# Editing a minibinder against a Spirulina YbjN domain-containing protein

The target was a YbjN domain-containing protein from Spirulina.

Target sequence: MTLFDLVVETLKTDDWSFNIVEPGETIAFGITLDSGQFRCYFCVDDENDCIQLVTVMPAAAPAEKFAPLCEFICRANYGLPLGGLAIDLTDGEMQYKTSISLHDVPANMNMIRNLMYPNFTMVDLYFPALMKIVYGDVDPETMMAIIDQQLEDEDDEDEDDDFLNDHFSPHDLN

Starting binder: VKTFKRSRRFRKIMLFLLRVFFSKGFGRKFKDIDEDDFKEFVSENIEEEDQEVFLSLFRSLKARAQ

A model of the two together, with the target as the first chain:
């Protein structure tokens, strides 16, 4: 079973509708998240045992926003163990990307889901922030602080969440 | 076009795993989390169909934190 076949079988098993754009290489699908609707692409390289998932933001940045967006992306990406934001400075297209390189490691469907679920979760967190920088003139460092405060406020709503409170505080990320 | 919708608990635990592993200080706290404790927490808070995704992600991130 190729990595391309594994991606296809995972999407079928999890009941996704998709189109094969380039046989053996590229699969496209759409997704509705809380923050909007997005186009997604699996890019498979079976020769090099690599898979990438790209979620494309449905709004491109104007050139006057490239500098603050680059700063925000650098700040946001610094602490990420998986994936990251990207911007194409030729046209302002923004993406969230997750990747895996297997190199003779047996692959399974949970590896494909671990490209997908983190990707979609981070898009829902960061796409609204990107839009506030683009349209709302919010400064990148302030936008990071707003995200951190938003996450802290949501944690307070779950006062019974002892496990997360014992092992995680947004303040510890500073 | 499929809707990907998950609970607030799903999002919170996913963000716990994704935002924290390279900051100073927090990496030490993550290193101390026992896998069996995390598995029990996930079993109580995550729909059964998603539990193995979280456990697989946790194991991968623990290996990187060494």
């Amino acid at each position: 079973m190729t990595l391309f076949d594994l991606v296809v079988e995972t999407l079928k098993t999890d009941d996704w509708s998709f189109n094969i754009v380039e046989p053996g290489e590229t699969i496209a699908f759409g997704i509705t998240l809380d923050s909007g609707q997005f186009r997604c692409y699996f890019c498979v390289d079976d020769e090099n045992d690599c898979i990438q998932l790209v979620t494309v933001m449905p709004a491109a940045a104007p050139a006057e926003k490239f500098a603050p967006l680059c700063e925000f992306i650098c700040r946001a990406n610094y602490g990420l163990p998986l994936g990251g934001l990207a911007i194409d400075l030729t046209d302002g297209e923004m993406q969230y990307k997750t990747s895996i390189s297997l190199h003779d490691v047996p692959a399974n469907m949970n590896m494909i889901r671990n490209l997908m679920y983190p990707n979609f979760t981070m898009v829902d967190l960061y796409f609204p922030a990107l839009m506030k920088i683009v349209y709302g003139d919010v400064d990148p460092e302030t936008m990071m602080a707003i995200i951190d405060q938003q996450l802290e406020d949501e944690d307070d709503e779950d006062e019974d969440d002892d496990f997360l409170n014992d092992h995680f505080s947004p303040h510890d990320l500073n | 076009v499929k809707t990907f919708k998950r609970s607030r608990r799903f999002r919170k635990i996913m963000l716990f795993l994704l935002r924290v592993f390279f900051s100073k200080g927090f990496g030490r706290k993550f290193k101390d989390i026992d896998e069996d404790d995390f598995k029990e927490f996930v079993s109580e808070n995550i729909e059964e169909e998603d539990q193995e995704v979280f456990l697989s992600l946790f194991r991968s991130l623990k290996a990187r934190a060494q």

All structures and binding outcomes here were computed by a predictive model, not measured.

## Round 1: V53W

V53, in the binder's fourth helix, rested against target R113 and Y117. With tryptophan there, predicted binding was greatly reduced. The variant could not be placed reliably, perhaps because the indole was too bulky for this spot.

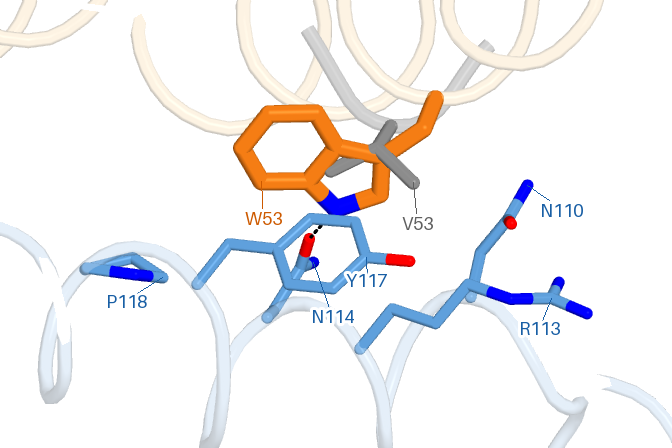
V53W near target R113, N114 and Y117, with the old side chain gray, the new one orange and target residues blue. Each close-up shows one of several predicted models, with close polar atoms joined by dashes; some don't hold up in repeat predictions, and the text doesn't count them.

## Round 2: K12M

K12, in the binder's first helix, formed salt bridges with target D155, D158 and D161 and touched L164. Methionine left predicted binding about the same. It only grazed target L151, E154 and D155, suggesting that those salt bridges contributed little net benefit.

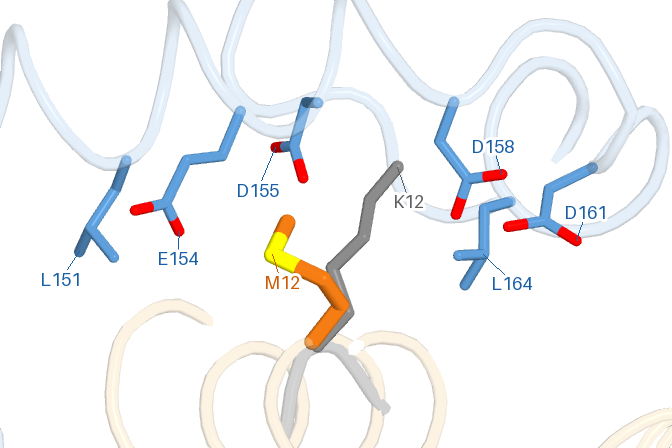
K12M among target L151, E154, D155, D158, D161 and L164.

## Round 3: F38L

F38, in the binder's third helix, lay against target F163. The modelled interaction got weaker with leucine. The contact survived, but a smaller aliphatic side chain probably covered the target's ring less well.

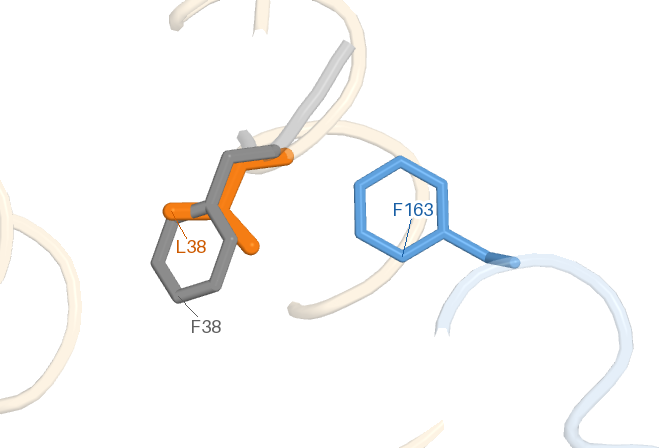
F38L beside target F163.

## Round 4: F4L/E52L

Binder F4 nestled among target W16, I31, L33, Y117 and F120 and paired its backbone with T32, while binder E52 brushed target N110. The double variant was predicted to bind far more weakly. No dependable pose emerged. Underfilling the hydrophobic pocket is a plausible cause, although F4L was not tested alone.

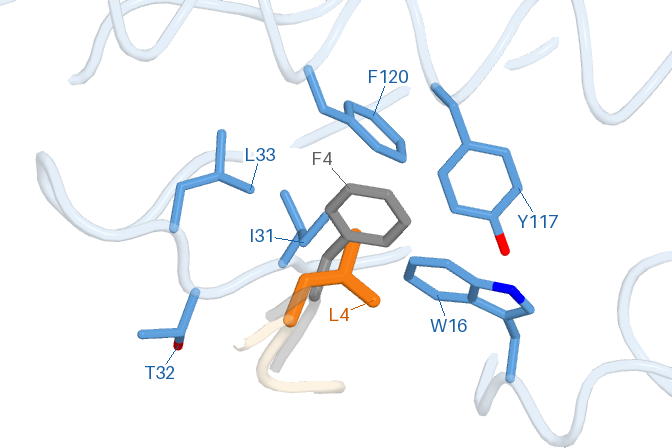
F4L amid target W16, I31, T32, L33, Y117 and F120.

## Round 5: M14L

Binder M14 reached from the first helix to target Y117, P118 and T121. Leucine sharply reduced predicted binding. It touched the same residues, so the contacts do not explain the loss; its branched shape may have fitted less well than flexible methionine.

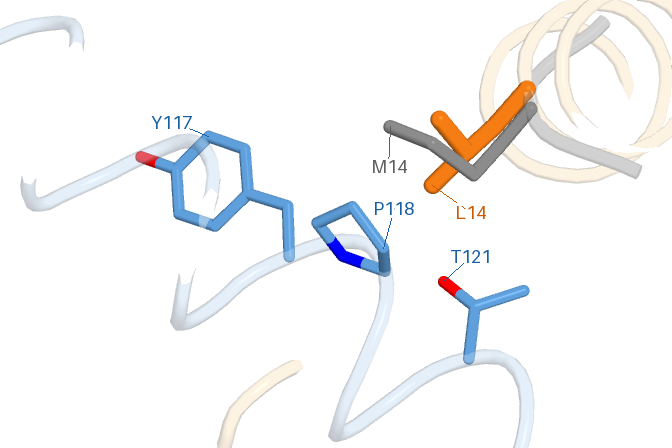
M14L against target Y117, P118 and T121.

## Round 6: R6F

R6, in the loop after the binder's strand, hydrogen-bonded to target Y117. Phenylalanine made the modelled interaction much weaker. The bond disappeared and the ring settled on target F120 and T121, while binder F4 lost touch with F120. The new ring may have competed with F4 for that surface.

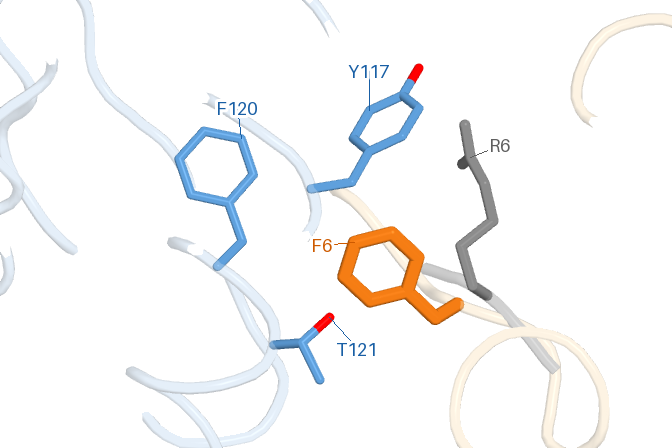
R6F near target Y117, F120 and T121.

## Round 7: D50I

D50, in the binder's fourth helix, made only glancing contact with target Y117. Predicted binding fell steeply with isoleucine, and the binder's placement became uncertain. So faint a contact hardly explains this, though the position may need a small polar group.

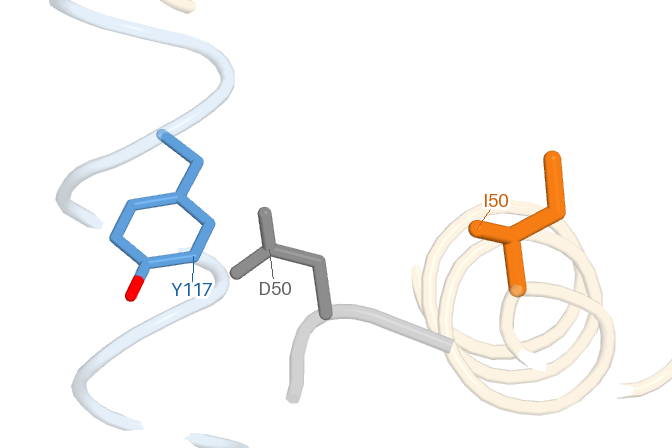
D50I near target Y117, with the variant laid onto the parent's pose.

## Round 8: R19V/F26H

R19, in the binder's first helix, formed a salt bridge with target D148 and leaned on L151; F26, in its second, had no lasting target contact. Together the edits greatly reduced predicted binding and left no trustworthy pose. Losing arginine's reach and charge could be responsible, but the effects were not separated.

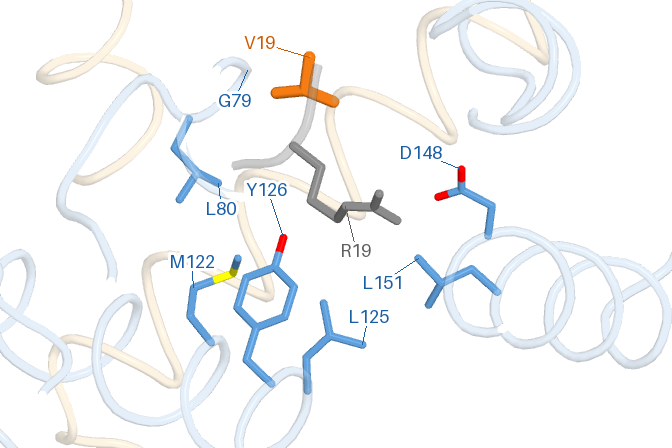
R19V laid onto the parent's pose, near target M122, D148 and L151.

## Round 9: R8K/L61F

Binder R8 paired with target E157 and D158, and binder L61 sat against target P81. This variant was predicted to bind more weakly. K8 held no steady contact, F61 met target L82, and binder K12 lost its salt bridge to target D155. Either lost charge pairing or the added bulk could have mattered.

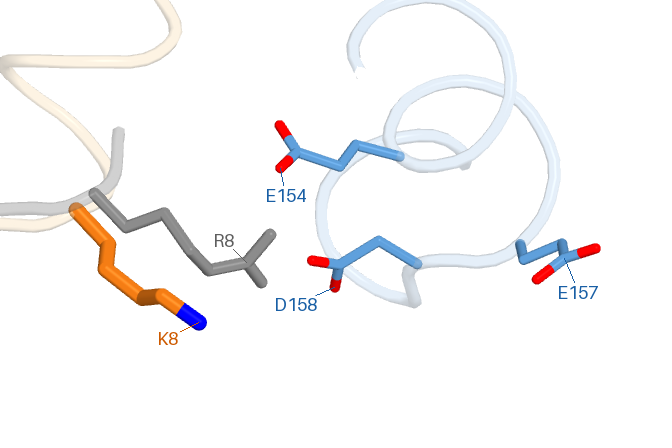
R8K near target E154, E157 and D158.

## Round 10: R9K/F22R

In the binder's first helix, R9 bridged to target D158 and D161, while F22 covered the target's G79, L80 and P81 loop. The modelled interaction got much stronger, and this variant replaced the starting design as the parent sequence.

K9 kept the D161 bridge and R22 formed one with target D148. Binder F21, E52 and R64 gained packing against target G79, N110 and P81, respectively. A positive charge near D148 plausibly helped, although neither edit was isolated.

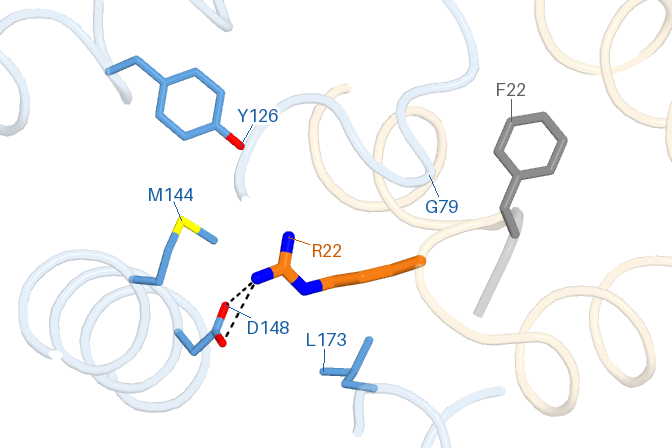
F22R near target G79, Y126 and D148, with the old binder laid onto the new pose.

## Round 11: V53A

Binder V53, which had rested on target R113 and Y117, was shortened to alanine. Predicted binding improved, and the edit was carried forward. A53 still touched Y117, and its backbone hydrogen-bonded to target N114, which lost its bond to binder S56. Binder D50 now packed against Y117 and hydrogen-bonded to it. Taken with V53W, this suggests that a small side chain lets the helix sit closer.

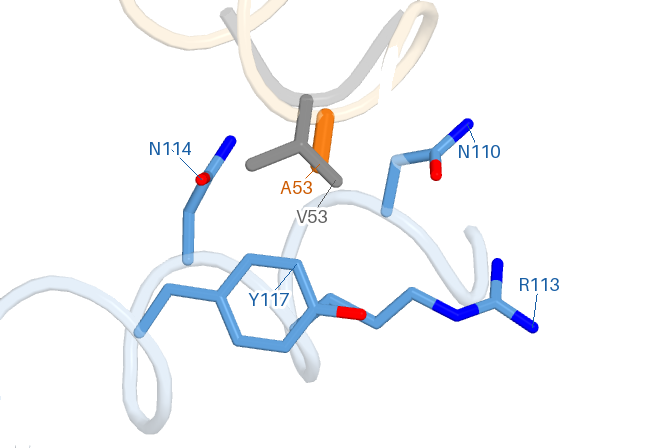
V53A beside target N110, R113, N114 and Y117.

## Round 12: R19L

In the parent sequence, binder R19 now bridged to target D155 and touched L151 and L173. The leucine variant was predicted to bind far more weakly. L19 merely skimmed L151, and binder K12 and F26 also lost packing. As valine had hinted, this position seems to need a long, positive side chain.

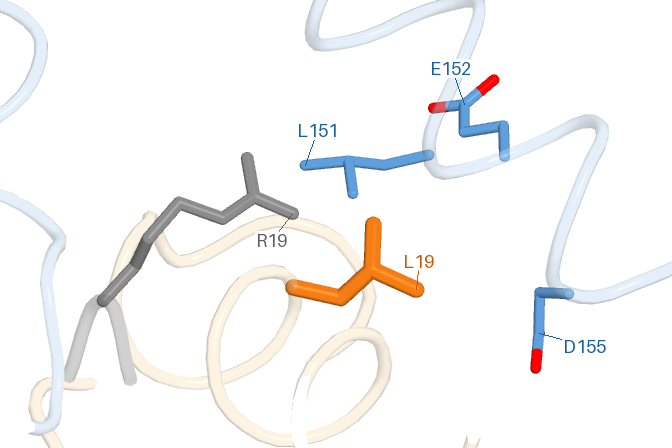
R19L near target L151, E152 and D155, with the old binder laid onto the new pose.

## Round 13: V1H/F41M

Binder V1 lay on target G30 and I31, and binder F41, in the third helix, on target F163 and L164. Predicted binding was reduced. H1 traded I31 for target Q37, and M41 added target H167 and F168. More binder residues gathered around F163, but binder K12 lost packing against target D155 and L164, as did binder L18 against target P118. The pair may have shifted the first helix unfavorably.

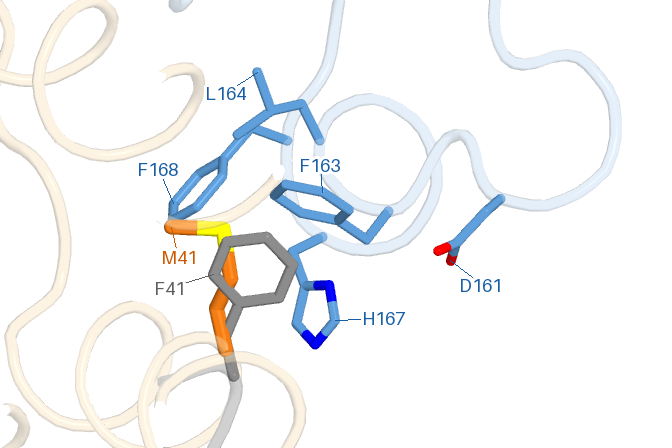
F41M near target F163, L164, H167 and F168.

## Round 14: F16W/R64M

Binder F16 touched target L164 and F168, while binder R64 lay against target P81 and hydrogen-bonded to its backbone. The modelled interaction was essentially unchanged, and neither edit was kept. The new tryptophan also reached target F163; M64 retained the packing without the bond. Both edits may have been neutral, or their effects may have cancelled.

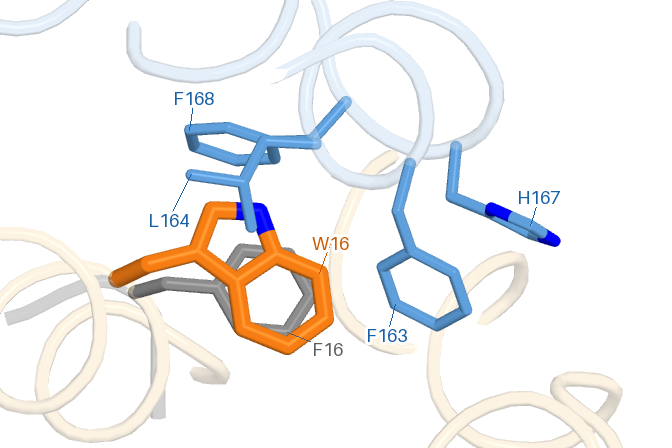
F16W beside target F163, L164, H167 and F168.

## Round 15: R8K/G25R

Binder R8 bridged to target E157, and G25, in the binder's second helix, had no stable partner on the target. The variant was predicted to bind more tightly and became the parent sequence.

K8 kept the bridge and R25 reached target L173, which binder F26 no longer touched. Binder F16 exchanged target F168 for F163, binder R22 gained target G79, and binder K29 lost its bridge to target D172. The reach of R25 is a plausible explanation, but R8K was never tried alone, so the credit remains uncertain.

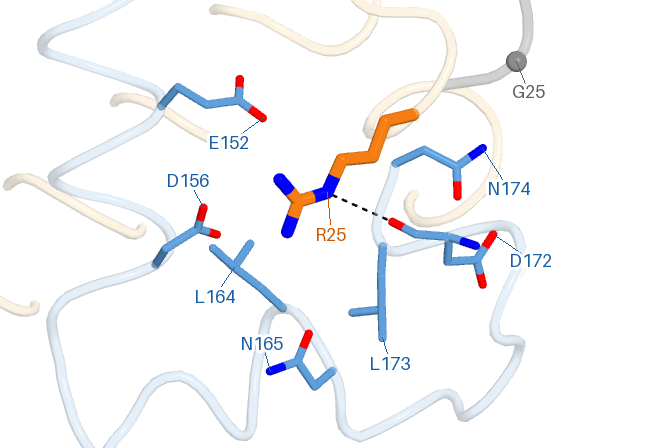
G25R near target D172, L173 and N174, with the old binder laid onto the new pose.

## Round 16: V1G

The binder's terminal V1 rested on target G30 and I31. Glycine made little difference to predicted binding and was not adopted. Only faint contacts remained there, but a new backbone hydrogen bond between binder K2 and target G30 may have compensated.

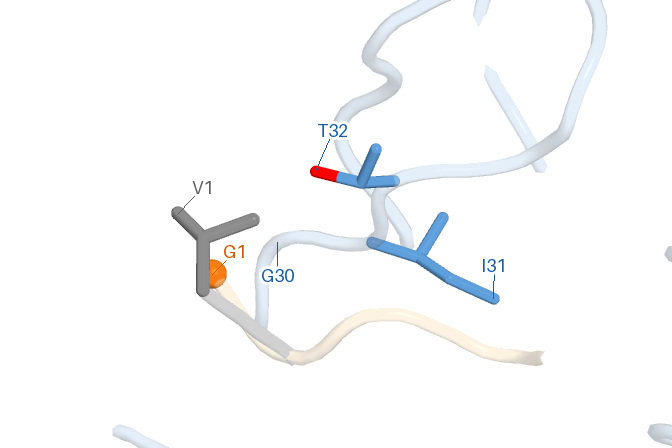
V1G beside target G30, I31 and T32.

## Round 17: E52D

Binder E52 lay just within reach of target N110. Predicted binding held steady with aspartate, and the parent sequence was retained. D52 touched N110 just as lightly, consistent with a peripheral position that accepts either acid.

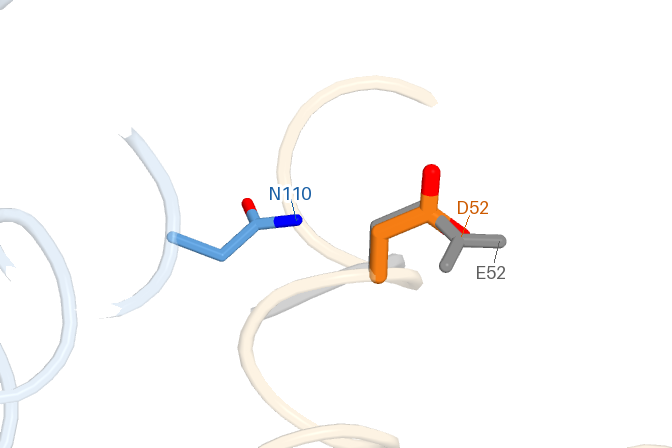
E52D near target N110.

## Round 18: F10Y/S23I

F10, in the binder's first helix, pressed on target Y117; binder S23, in a loop, had no persistent target contact. The modelled interaction got much weaker. Y10 still met Y117 and I23 grazed target E152, but binder D50 lost its hold on Y117 and binder K5 its bridge to target D34. The added hydroxyl may have crowded the Y117 site, though S23I could also be responsible.

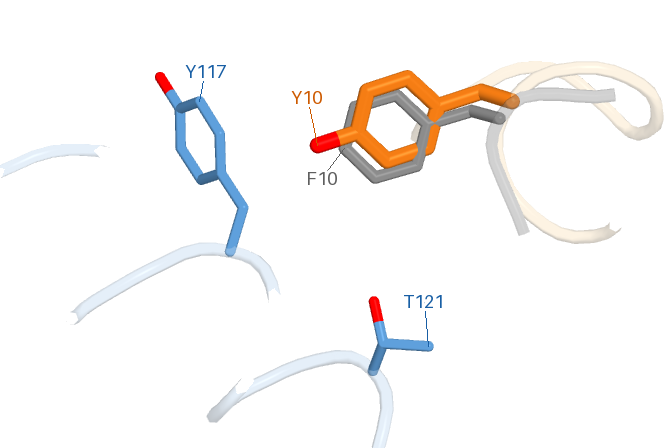
F10Y beside target Y117 and T121.

## The design carrying R8K/R9K/F22R/G25R/V53A

The best design came from round 15. It had a confidently modelled interface and was predicted to bind far more tightly than the start.

Final binder: VKTFKRSKKFRKIMLFLLRVFRSKRFGRKFKDIDEDDFKEFVSENIEEEDQEAFLSLFRSLKARAQ

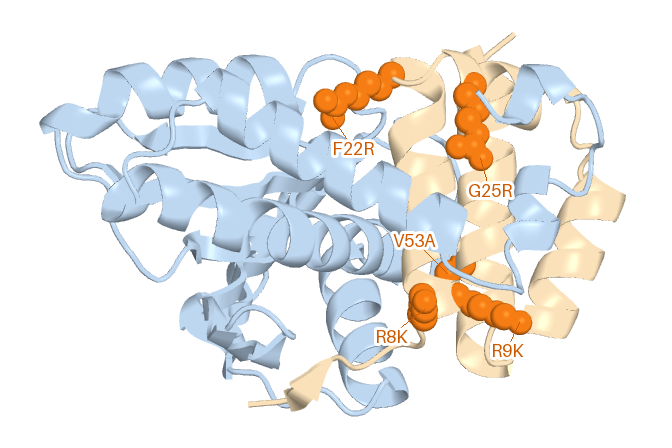
The final complex, with the target pale blue, the binder pale orange and side chains that differ from the start as orange spheres.

## What the predictions favor

The predictions favor a close fit around target Y117, supplied by binder F4, F10 and M14, hydrogen bonds from R6 and D50, and a small residue at binder position 53. They argue against tryptophan at 53, leucine at 14, and hydrophobic replacements at 6 or 50. F4L and F10Y also warrant caution, although each was tested with another edit.

Toward the target's acidic D148 and D155, the predictions favor arginines at binder positions 19 and 22, with another at 25 reaching target L173. The evidence is clearest at 19, where shorter hydrophobic side chains are best avoided. Not every salt bridge mattered, since binder K12 was replaceable.

Against target F163, the predictions favor phenylalanine at binder position 38, and possibly at 41. Binder positions 1 and 52 offer some freedom, having tolerated glycine and aspartate, respectively.